User: The target is an AAA family ATPase from Pasteurella multocida.

Target sequence: MTNIESLLSKILQKEIRIDLNYRGHGSSRIKIIDANTNETYIPSLDNLSAGQSTLLSIFGTIIQYSDNYDINKSIQLDLIEGIVVIDEIDLHLHIELQYNVLPELIKLFPKVQFIITTHSPFFVSGLFNTFNNTDVLLINMPSGNVLSDIYNFDEFKNAYNLL

Starting minibinder: MVREYPYRFRNRTGAVDVRITKDGDRARTRLTFVETGEVLENVLTVSPDVEPLAKNPAPDGSESMVWVLVVPGRPELR

A model of the two together, with the target as the first chain:
């Protein structure tokens, strides 16, 4: 569960541990514990926000896929190799998750190539705040032009002009 | 054995074909921008048992403006 704890810690922006006690009599589910205080932080995975649950599903699938090759071993997040294609990654996510959380989740997988579509200037801004300019290619659609400046991203221009 | 994984991203302004071709430990990603004919492509070395994953968090079938963003796992597109 180290990989899942790392993922959840980034989603929640707090260092956490998971209590996996499924054997309680009529009792609780998976609990999320504050790793620093050892107190319950979130009583159940059911209490995650819709956006947090969506992110856990997307990125948890990468971990689960990697684990299926050897059920007795987990590959550390920074060693997982892959190619991941995500359409409209920002869809239905709160701005905070787009800017602060989502880029950090991508950063957990440095050996994975992500091919992503987005309309969100907030997510793109977060990427350039989190990664070096050489690690992110911003490509305009439909032209295929590689953009060197975030201000040439059409969604920024559209949002700026319409505000 | 060569395996191909085609995907298409489409909005009101156009479409992008994403084709990932695996041959052993090599994966070639090719983006073709249908409206202009532009092609961007790279090659990765990955374990032969790795397959691409595709995810849409909330597919609704609506047309939307789609920007194709590649966050490199290296190497660069060319």
């Amino acid at each position: 569960m180290t990989n899942i704890e790392s993922l959840l810690s980034k989603i929640l922006q707090k260092e956490i541990r998971i209590d996996l006690n499924y054997r309680g009599h009529g009792s609780s589910r998976i609990k999320i514990i504050d790793a620093n205080t050892n107190e319950t932080y979130i009583p159940s995975l059911d209490n995650l926000s819709a956006g947090q649950s969506t992110l856990l599903s997307i990125f948890g699938t990468i971990i689960q896929y990697s684990d299926n090759y050897d059920i007795n071993k987990s590959i550390q997040l920074d060693l997982i190799e892959g190619i991941v294609v995500i359409d409209e990654i920002d869809l239905h996510l709160h701005i905070e998750l787009q800017y602060n959380v989502l880029p950090e989740l991508i950063k957990l997988f440095p050996k994975v190539q992500f091919i992503i579509t987005t309309h969100s200037p907030f997510f793109v801004s977060g990427l350039f705040n989190t990664f070096n300019n050489t690690d992110v290619l911003l490509i305009n659609m439909p032209s295929g032009n590689v953009l060197s400046d975030i201000y040439n991203f059409d969604e920024f221009k559209n949002a700026y002009n319409l505000l | 054995m060569v395996r191909e994984y085609p995907y298409r991203f489409r909005n009101r302004t156009g479409a992008v074909d994403v084709r990932i071709t695996k041959d052993g430990d090599r994966a070639r990603t090719r983006l073709t921008f249908v409206e202009t004919g532009e092609v961007l492509e790279n090659v990765l070395t990955v374990s032969p048992d790795v397959e691409p994953l595709a995810k849409n968090p909330a597919p609704d079938g609506s047309e939307s403006m789609v920007w194709v963003l590649v966050v490199p796992g290296r190497p660069e597109l060319r």

Model: All structures and binding effects discussed here are computed predictions, not experimental measurements.

User: If you try D49Q with L53I in the binder, what outcome do you anticipate?

Model: A large predicted decline. In the starting binder, Asp49 contacts target Tyr69, while Leu53 rests against target Ile62 and Tyr65 and forms backbone hydrogen bonds with Ile83 and Val85. The new design has no reliable placement on the target, and neither replacement can be blamed alone.

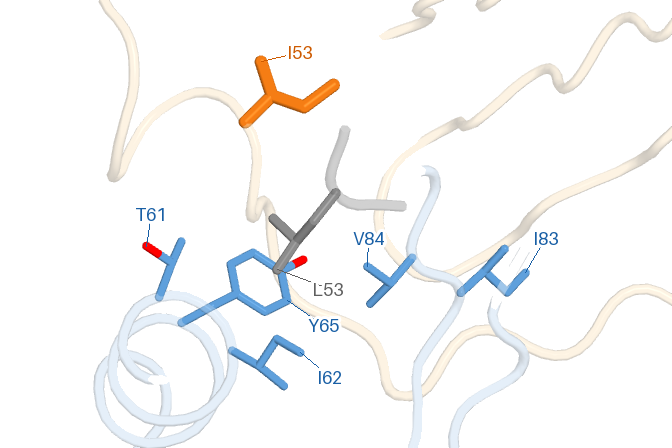
L53I overlaid on the earlier pose near target Ile62, Tyr65 and Ile83, with the old side chain gray, the new one orange and target residues blue. Dashes in these pictures mark polar contacts in a single prediction; some don't hold up in repeat predictions, and the text doesn't count them.

User: Rate V66I as a modification to the binder.

Model: Beneficial, the predictions say, and this design becomes the current lead. Like valine, isoleucine touches target Thr117 and Met141. Nearby, binder Val68 gains contact with target Ile139, and binder Trp67 gains target Val124 but loses other contacts. These mixed changes offer no clear explanation.

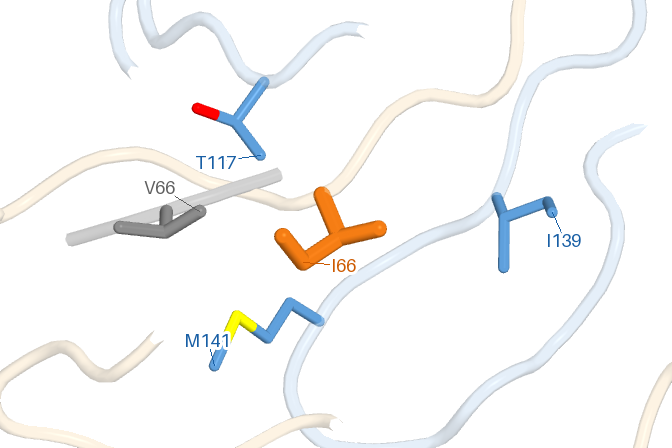
V66I beside target Thr117, Ile139 and Met141.

User: Do T13R, M65D and I66V together improve affinity?

Model: Yes, predicted affinity improves, making this the current lead, with valine restored at 66. Binder Arg13 keeps threonine's contact with target Pro142 and adds a salt bridge to Asp154, while binder Trp67 regains a backbone hydrogen bond to target Thr118. These gains may outweigh the cost at binder Asp65, which trades methionine's packing against target Phe153 for a spot near the like-charged Glu155.

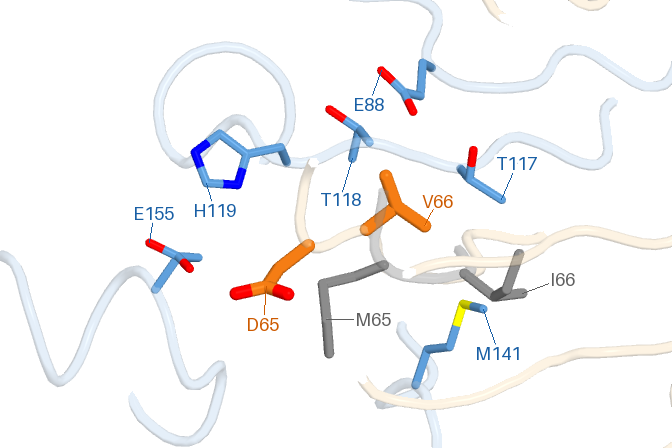
I66V and M65D among target Glu88, Thr118, Met141 and Glu155.

User: What does V68W do to binding?

Model: Nothing notable; predicted binding holds steady, and the current lead stays. Valine touches target Met141 and bonds to the backbone of Ile139. Tryptophan bonds to target Thr118 instead and reaches His119, Pro121, Leu138 and Phe156, while binder Leu69 takes over the Ile139 bond. The strand pairing seems to shift, and contacts lost at binder Glu38 and Val50 may offset the added packing.

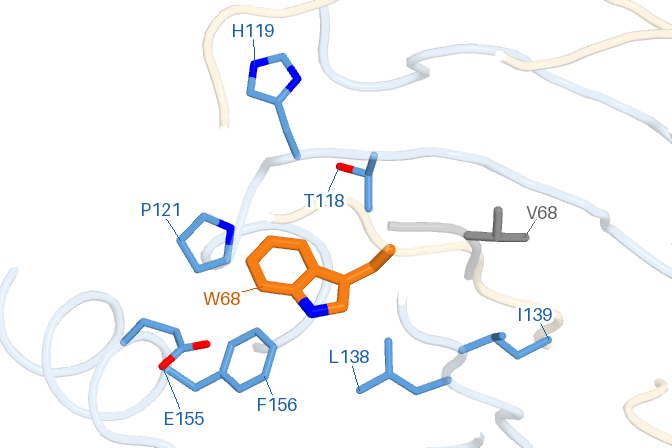
V68W among target Thr118, His119, Pro121, Leu138 and Phe156.

User: What outcome would you anticipate from P72I?

Model: A steep decline in modelled binding. Proline lies against target Phe131 and Asp135. Isoleucine reaches target Ile106, Leu127, Phe131 and Val136 and, having the backbone NH that proline lacks, can pair with Phe114. That looks favorable locally, so these contacts do not explain the decline, but the binder also adopts a different pose.

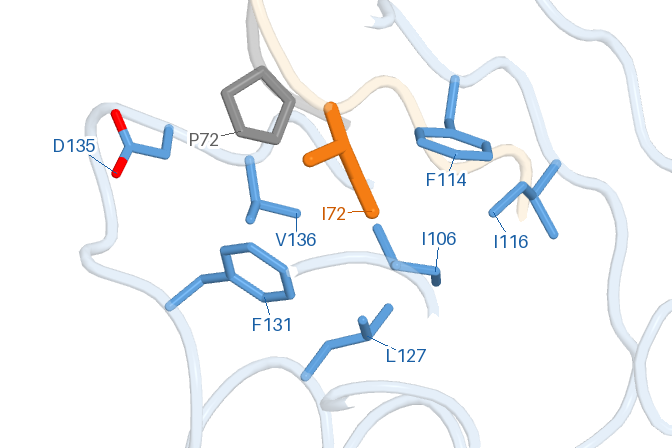
P72I among target Ile106, Phe114, Leu127 and Phe131.

User: Rate T29D combined with V50A.

Model: Very harmful, by prediction, with no dependable pose. Binder Thr29 hydrogen-bonds to target Gln113 and touches Ile115, and binder Val50 covers target Glu81 and Gly82. A charge beside a hydrophobic residue could be costly, as could alanine's reduced packing.

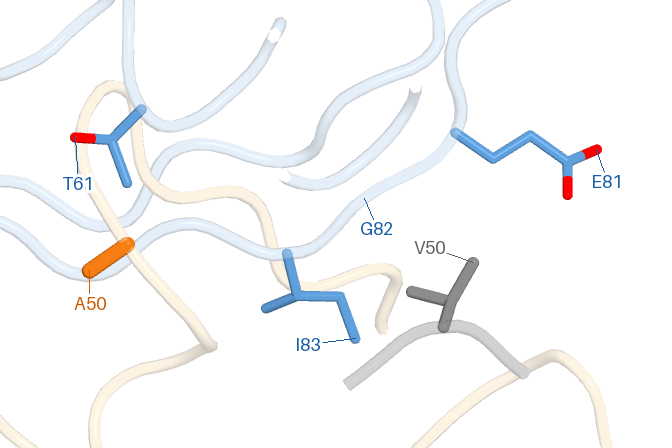
V50A overlaid on the earlier pose near target Glu81 and Gly82.

User: Can you tell me whether F33L, A58I and V68I improve affinity?

Model: No, computed affinity drops. Binder Phe33 spans target Ile139, Ser143 and Gly144, whereas leucine keeps only Gly144, and binder Thr36 loses its hold on target Ser143. Binder Ile58 and Ile68 add packing against target Asp87 and Ile139, respectively, but the design as a whole does not benefit.

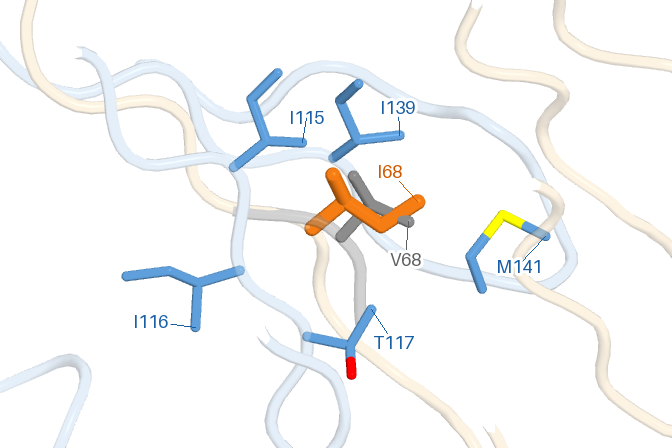
V68I near target Thr117, Ile139 and Met141.

User: What do G14K, F33L and A58S do to binding?

Model: They greatly weaken predicted binding, leaving no trustworthy complex. Binder Gly14 only grazes target Met141 and Pro142, as binder Ala58 does target Leu91. Losing the binder's Phe33 ring may matter, as may losing glycine's backbone freedom, but the effects cannot be separated.

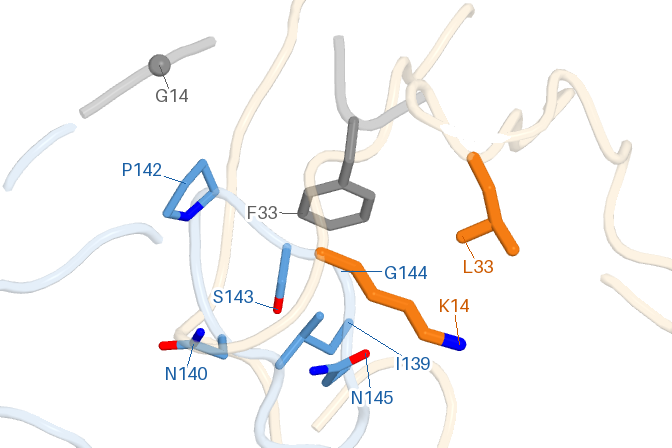
F33L and G14K overlaid on the earlier pose near target Ile139, Pro142 and Gly144.

User: If you try N56P, what do you expect?

Model: A large predicted decline, with no settled pose. Binder Asn56 only brushes target Asp87, so lost packing is an unlikely cause. Proline restricts the backbone and may disturb the adjacent binder strand, where Lys55 pairs with the target.

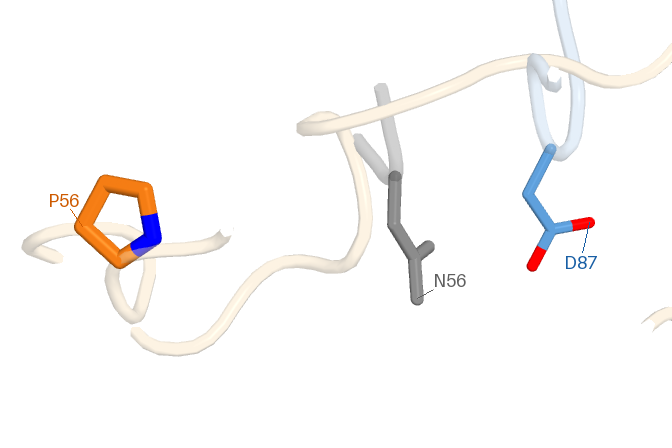
N56P overlaid on the earlier pose beside target Asp87.

User: How do you rate R13K with D49E?

Model: Strongly harmful to expected binding, and the binder's position becomes uncertain. Both replacements preserve charge but alter shape. Lysine may not reproduce arginine's contacts with target Pro142 and Asp154, or the longer glutamate may fit poorly against target Tyr69.

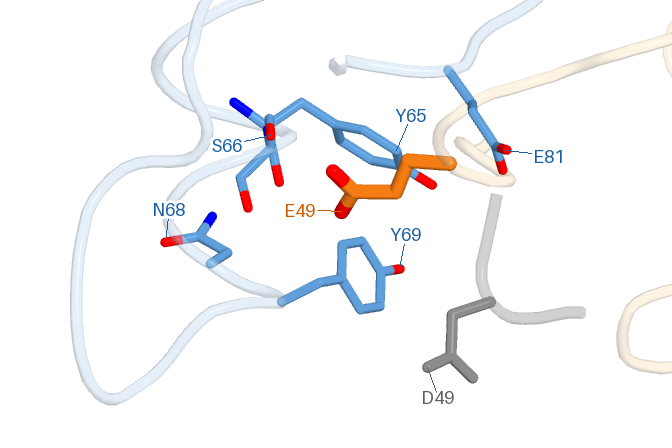
D49E overlaid on the earlier pose near target Tyr65, Tyr69 and Glu81.

User: Do V71Q and L77Q improve affinity?

Model: No, predicted affinity falls. Binder Val71 packs against target Phe114 and pairs with its backbone, while glutamine touches Gln113 instead. Binder Leu77 rests on target Leu137, while glutamine there finds no lasting partner. Polar side chains may suit these hydrophobic contacts less well.

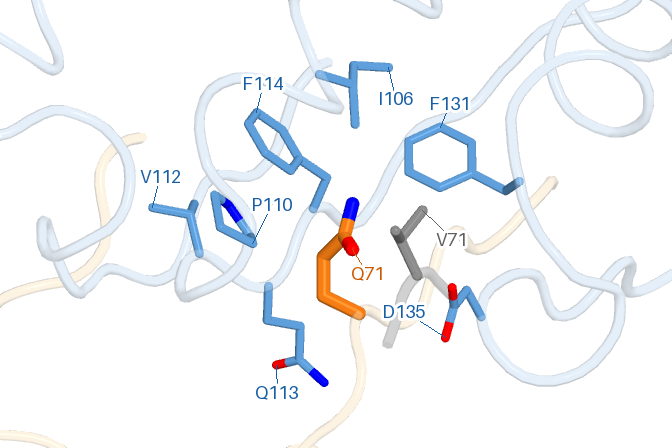
V71Q near target Gln113 and Phe114.

User: What do I20A, F33V and V70S do to binding?

Model: They sharply weaken modelled binding, and no reliable pose emerges. Binder Ile20, Phe33 and Val70 cover target Ile83, Ile139 and Leu137, respectively. Each replacement removes hydrophobic bulk, which plausibly loosens the interface or the binder's own fold.

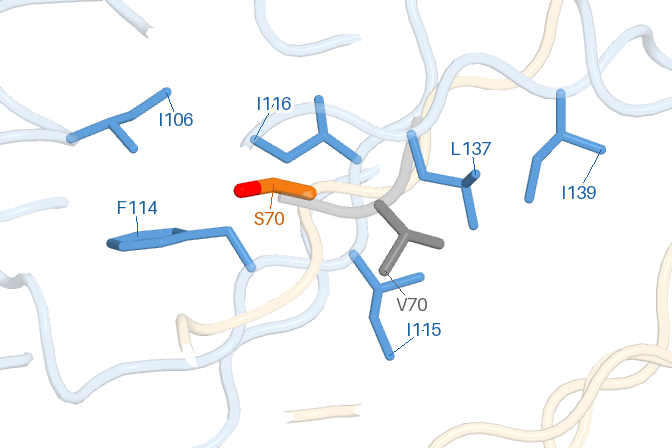
V70S overlaid on the earlier pose near target Ile115, Leu137 and Ile139.

User: What would you anticipate from S47R with N56H?

Model: A decline in predicted binding. Binder Arg47 retains serine's backbone hydrogen bond to target Glu81 and adds packing there and on Tyr69. Histidine, like asparagine, hardly reaches target Asp87. Binder Pro72 loses contact with target Phe131, but the contacts give no clear cause.

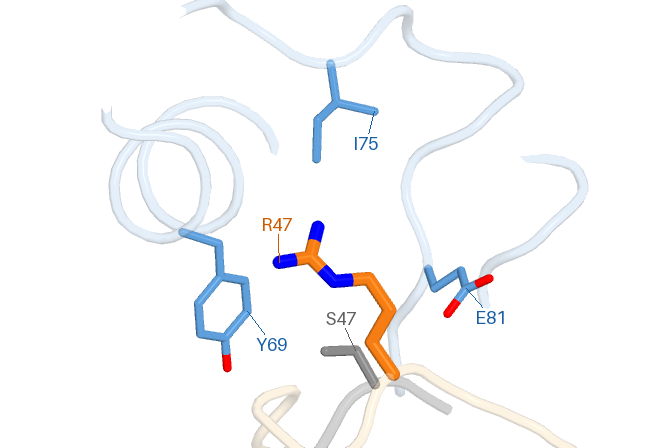
S47R near target Tyr69, Ile75 and Glu81.

User: Rate V71M as a modification.

Model: Neutral, most likely, according to the predictions, so the current lead stands. Methionine gives up valine's backbone pairing and packing with target Phe114 and merely skims the surface. This suggests that those contacts are not essential in this pose.

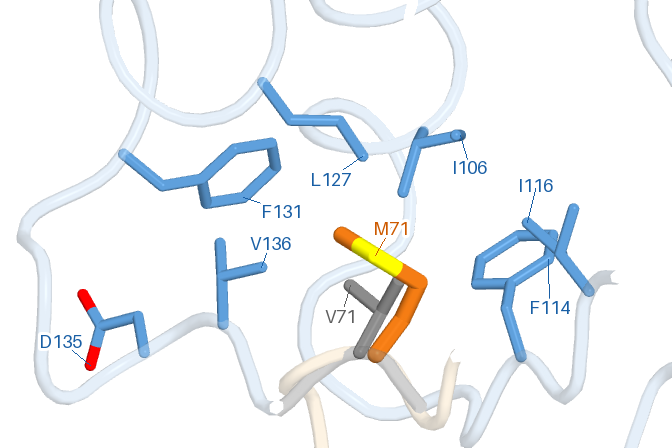
V71M near target Phe114, Asp135 and Val136.

User: Does affinity improve with I20G, L31F and E51L?

Model: No, computed affinity drops heavily, with no credible pose. Glycine removes the binder side chain covering target Ile83 and may destabilize its strand. Binder Leu31 scarcely meets target Ile115 and Ile139, and binder Glu51 bonds to target Tyr65 through its backbone. Any of the replacements could contribute.

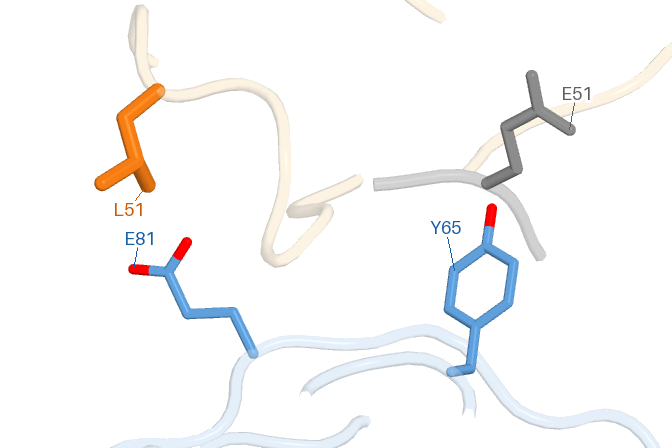
E51L overlaid on the earlier pose beside target Tyr65 and Glu81.

User: What do P72R and R74Q do to binding?

Model: They weaken predicted binding severely, and the complex cannot be placed with confidence. Binder Pro72 contacts target Phe131 and Asp135, and binder Arg74 leans on target Leu137. A long, charged side chain may fit poorly at 72, though the replacement at 74 may also matter.

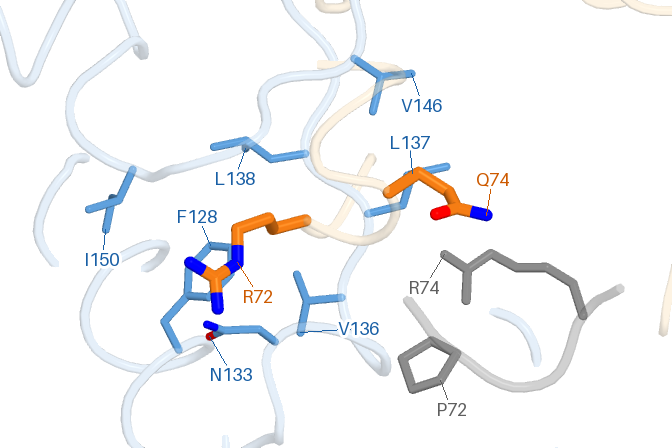
R74Q and P72R overlaid on the earlier pose near target Val136, Leu137 and Leu138.

User: If you try V68I alone, what do you anticipate?

Model: A large decline in modelled binding. Isoleucine keeps valine's contacts with target Ile139 and Met141 and adds packing on Ile139. However, binder Glu35, Glu38 and Leu53 lose contact with target Pro142, Gly144 and Thr61, respectively. A subtle displacement is possible, but size alone is no explanation, since the larger tryptophan is tolerated.

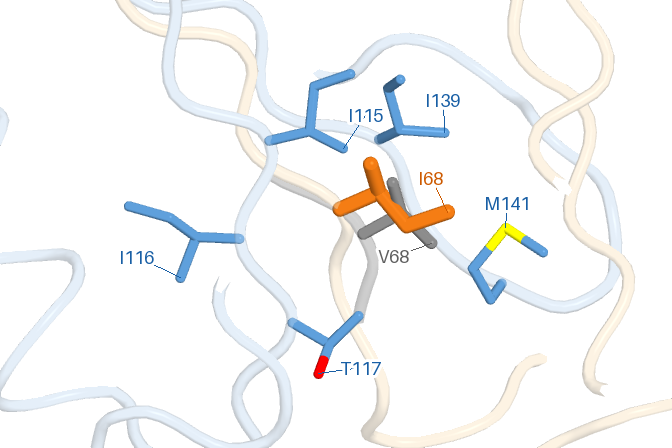
V68I beside target Ile115, Ile139 and Met141.

User: Rate V68W together with P72I.

Model: Beneficial, by prediction, and this design becomes the current lead. Binder Trp68 leaves valine's partners, target Ile139 and Met141, to nestle among target His119, Pro121, Val124, Leu138, Phe156 and Tyr160, hydrogen-bonding to Thr118 and Asn140. Binder Ile72 keeps proline's contact with target Phe131, adds Ile106 and Leu127, and pairs with the backbone of Phe114.

Alone, V68W is predicted to be neutral and P72I very harmful, so the benefit belongs to the pair. A plausible reading is that both suit the same shifted strand pairing, with a hydrophobic anchor near each end.

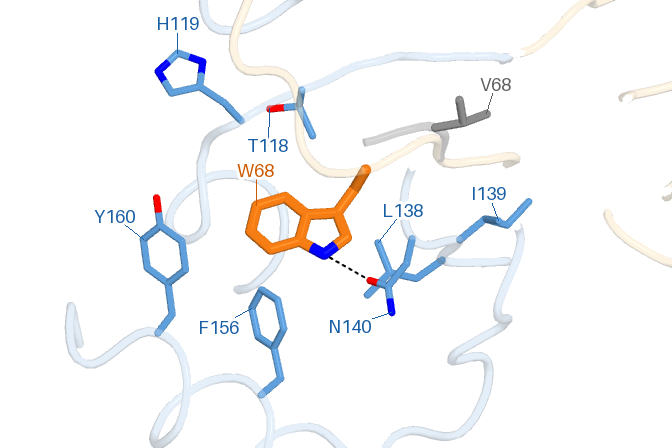
V68W among target Thr118, Leu138, Asn140, Phe156 and Tyr160.

User: Which design is best overall?

Model: The one carrying T13R, M65D, V68W and P72I. It is predicted to bind far better than the start, with a confidently modelled interface.

Its sequence: MVREYPYRFRNRRGAVDVRITKDGDRARTRLTFVETGEVLENVLTVSPDVEPLAKNPAPDGSESDVWWLVVIGRPELR

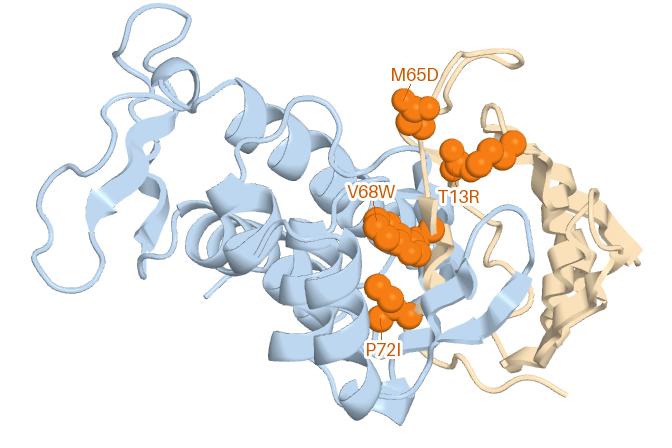
The whole final complex, with the target pale blue, the binder pale orange and side chains that differ from the start as orange spheres.

User: What does this target want from a binder?

Model: The predictions favor strands that pair with the target's backbone, supported by hydrophobic side chains. Binder residues 67 to 72 pair with target stretches Phe114 to Thr118 and Leu137 to Met141, and do best with a large aromatic at 68 and a branched aliphatic at 72, introduced together. Binder Leu53 and Lys55 add pairing along target Ile83 to Asp87.

Around these strands, the favored binder keeps hydrophobic Ile20, Val50, Val70 and Leu77, aromatic Phe33 over target Ile139, and small, polar Thr29 and Thr36 for hydrogen bonds. It also keeps Asp49 and Arg13, although the arginine's salt bridge is absent from the final complex. Support for these choices comes from contacts and combined replacements, so their individual importance is uncertain.

The predictions disfavor proline at binder position 56, isoleucine at 68, and isoleucine at 72 without Trp68. They also disfavor combinations that shrink the hydrophobic contact residues or make them polar.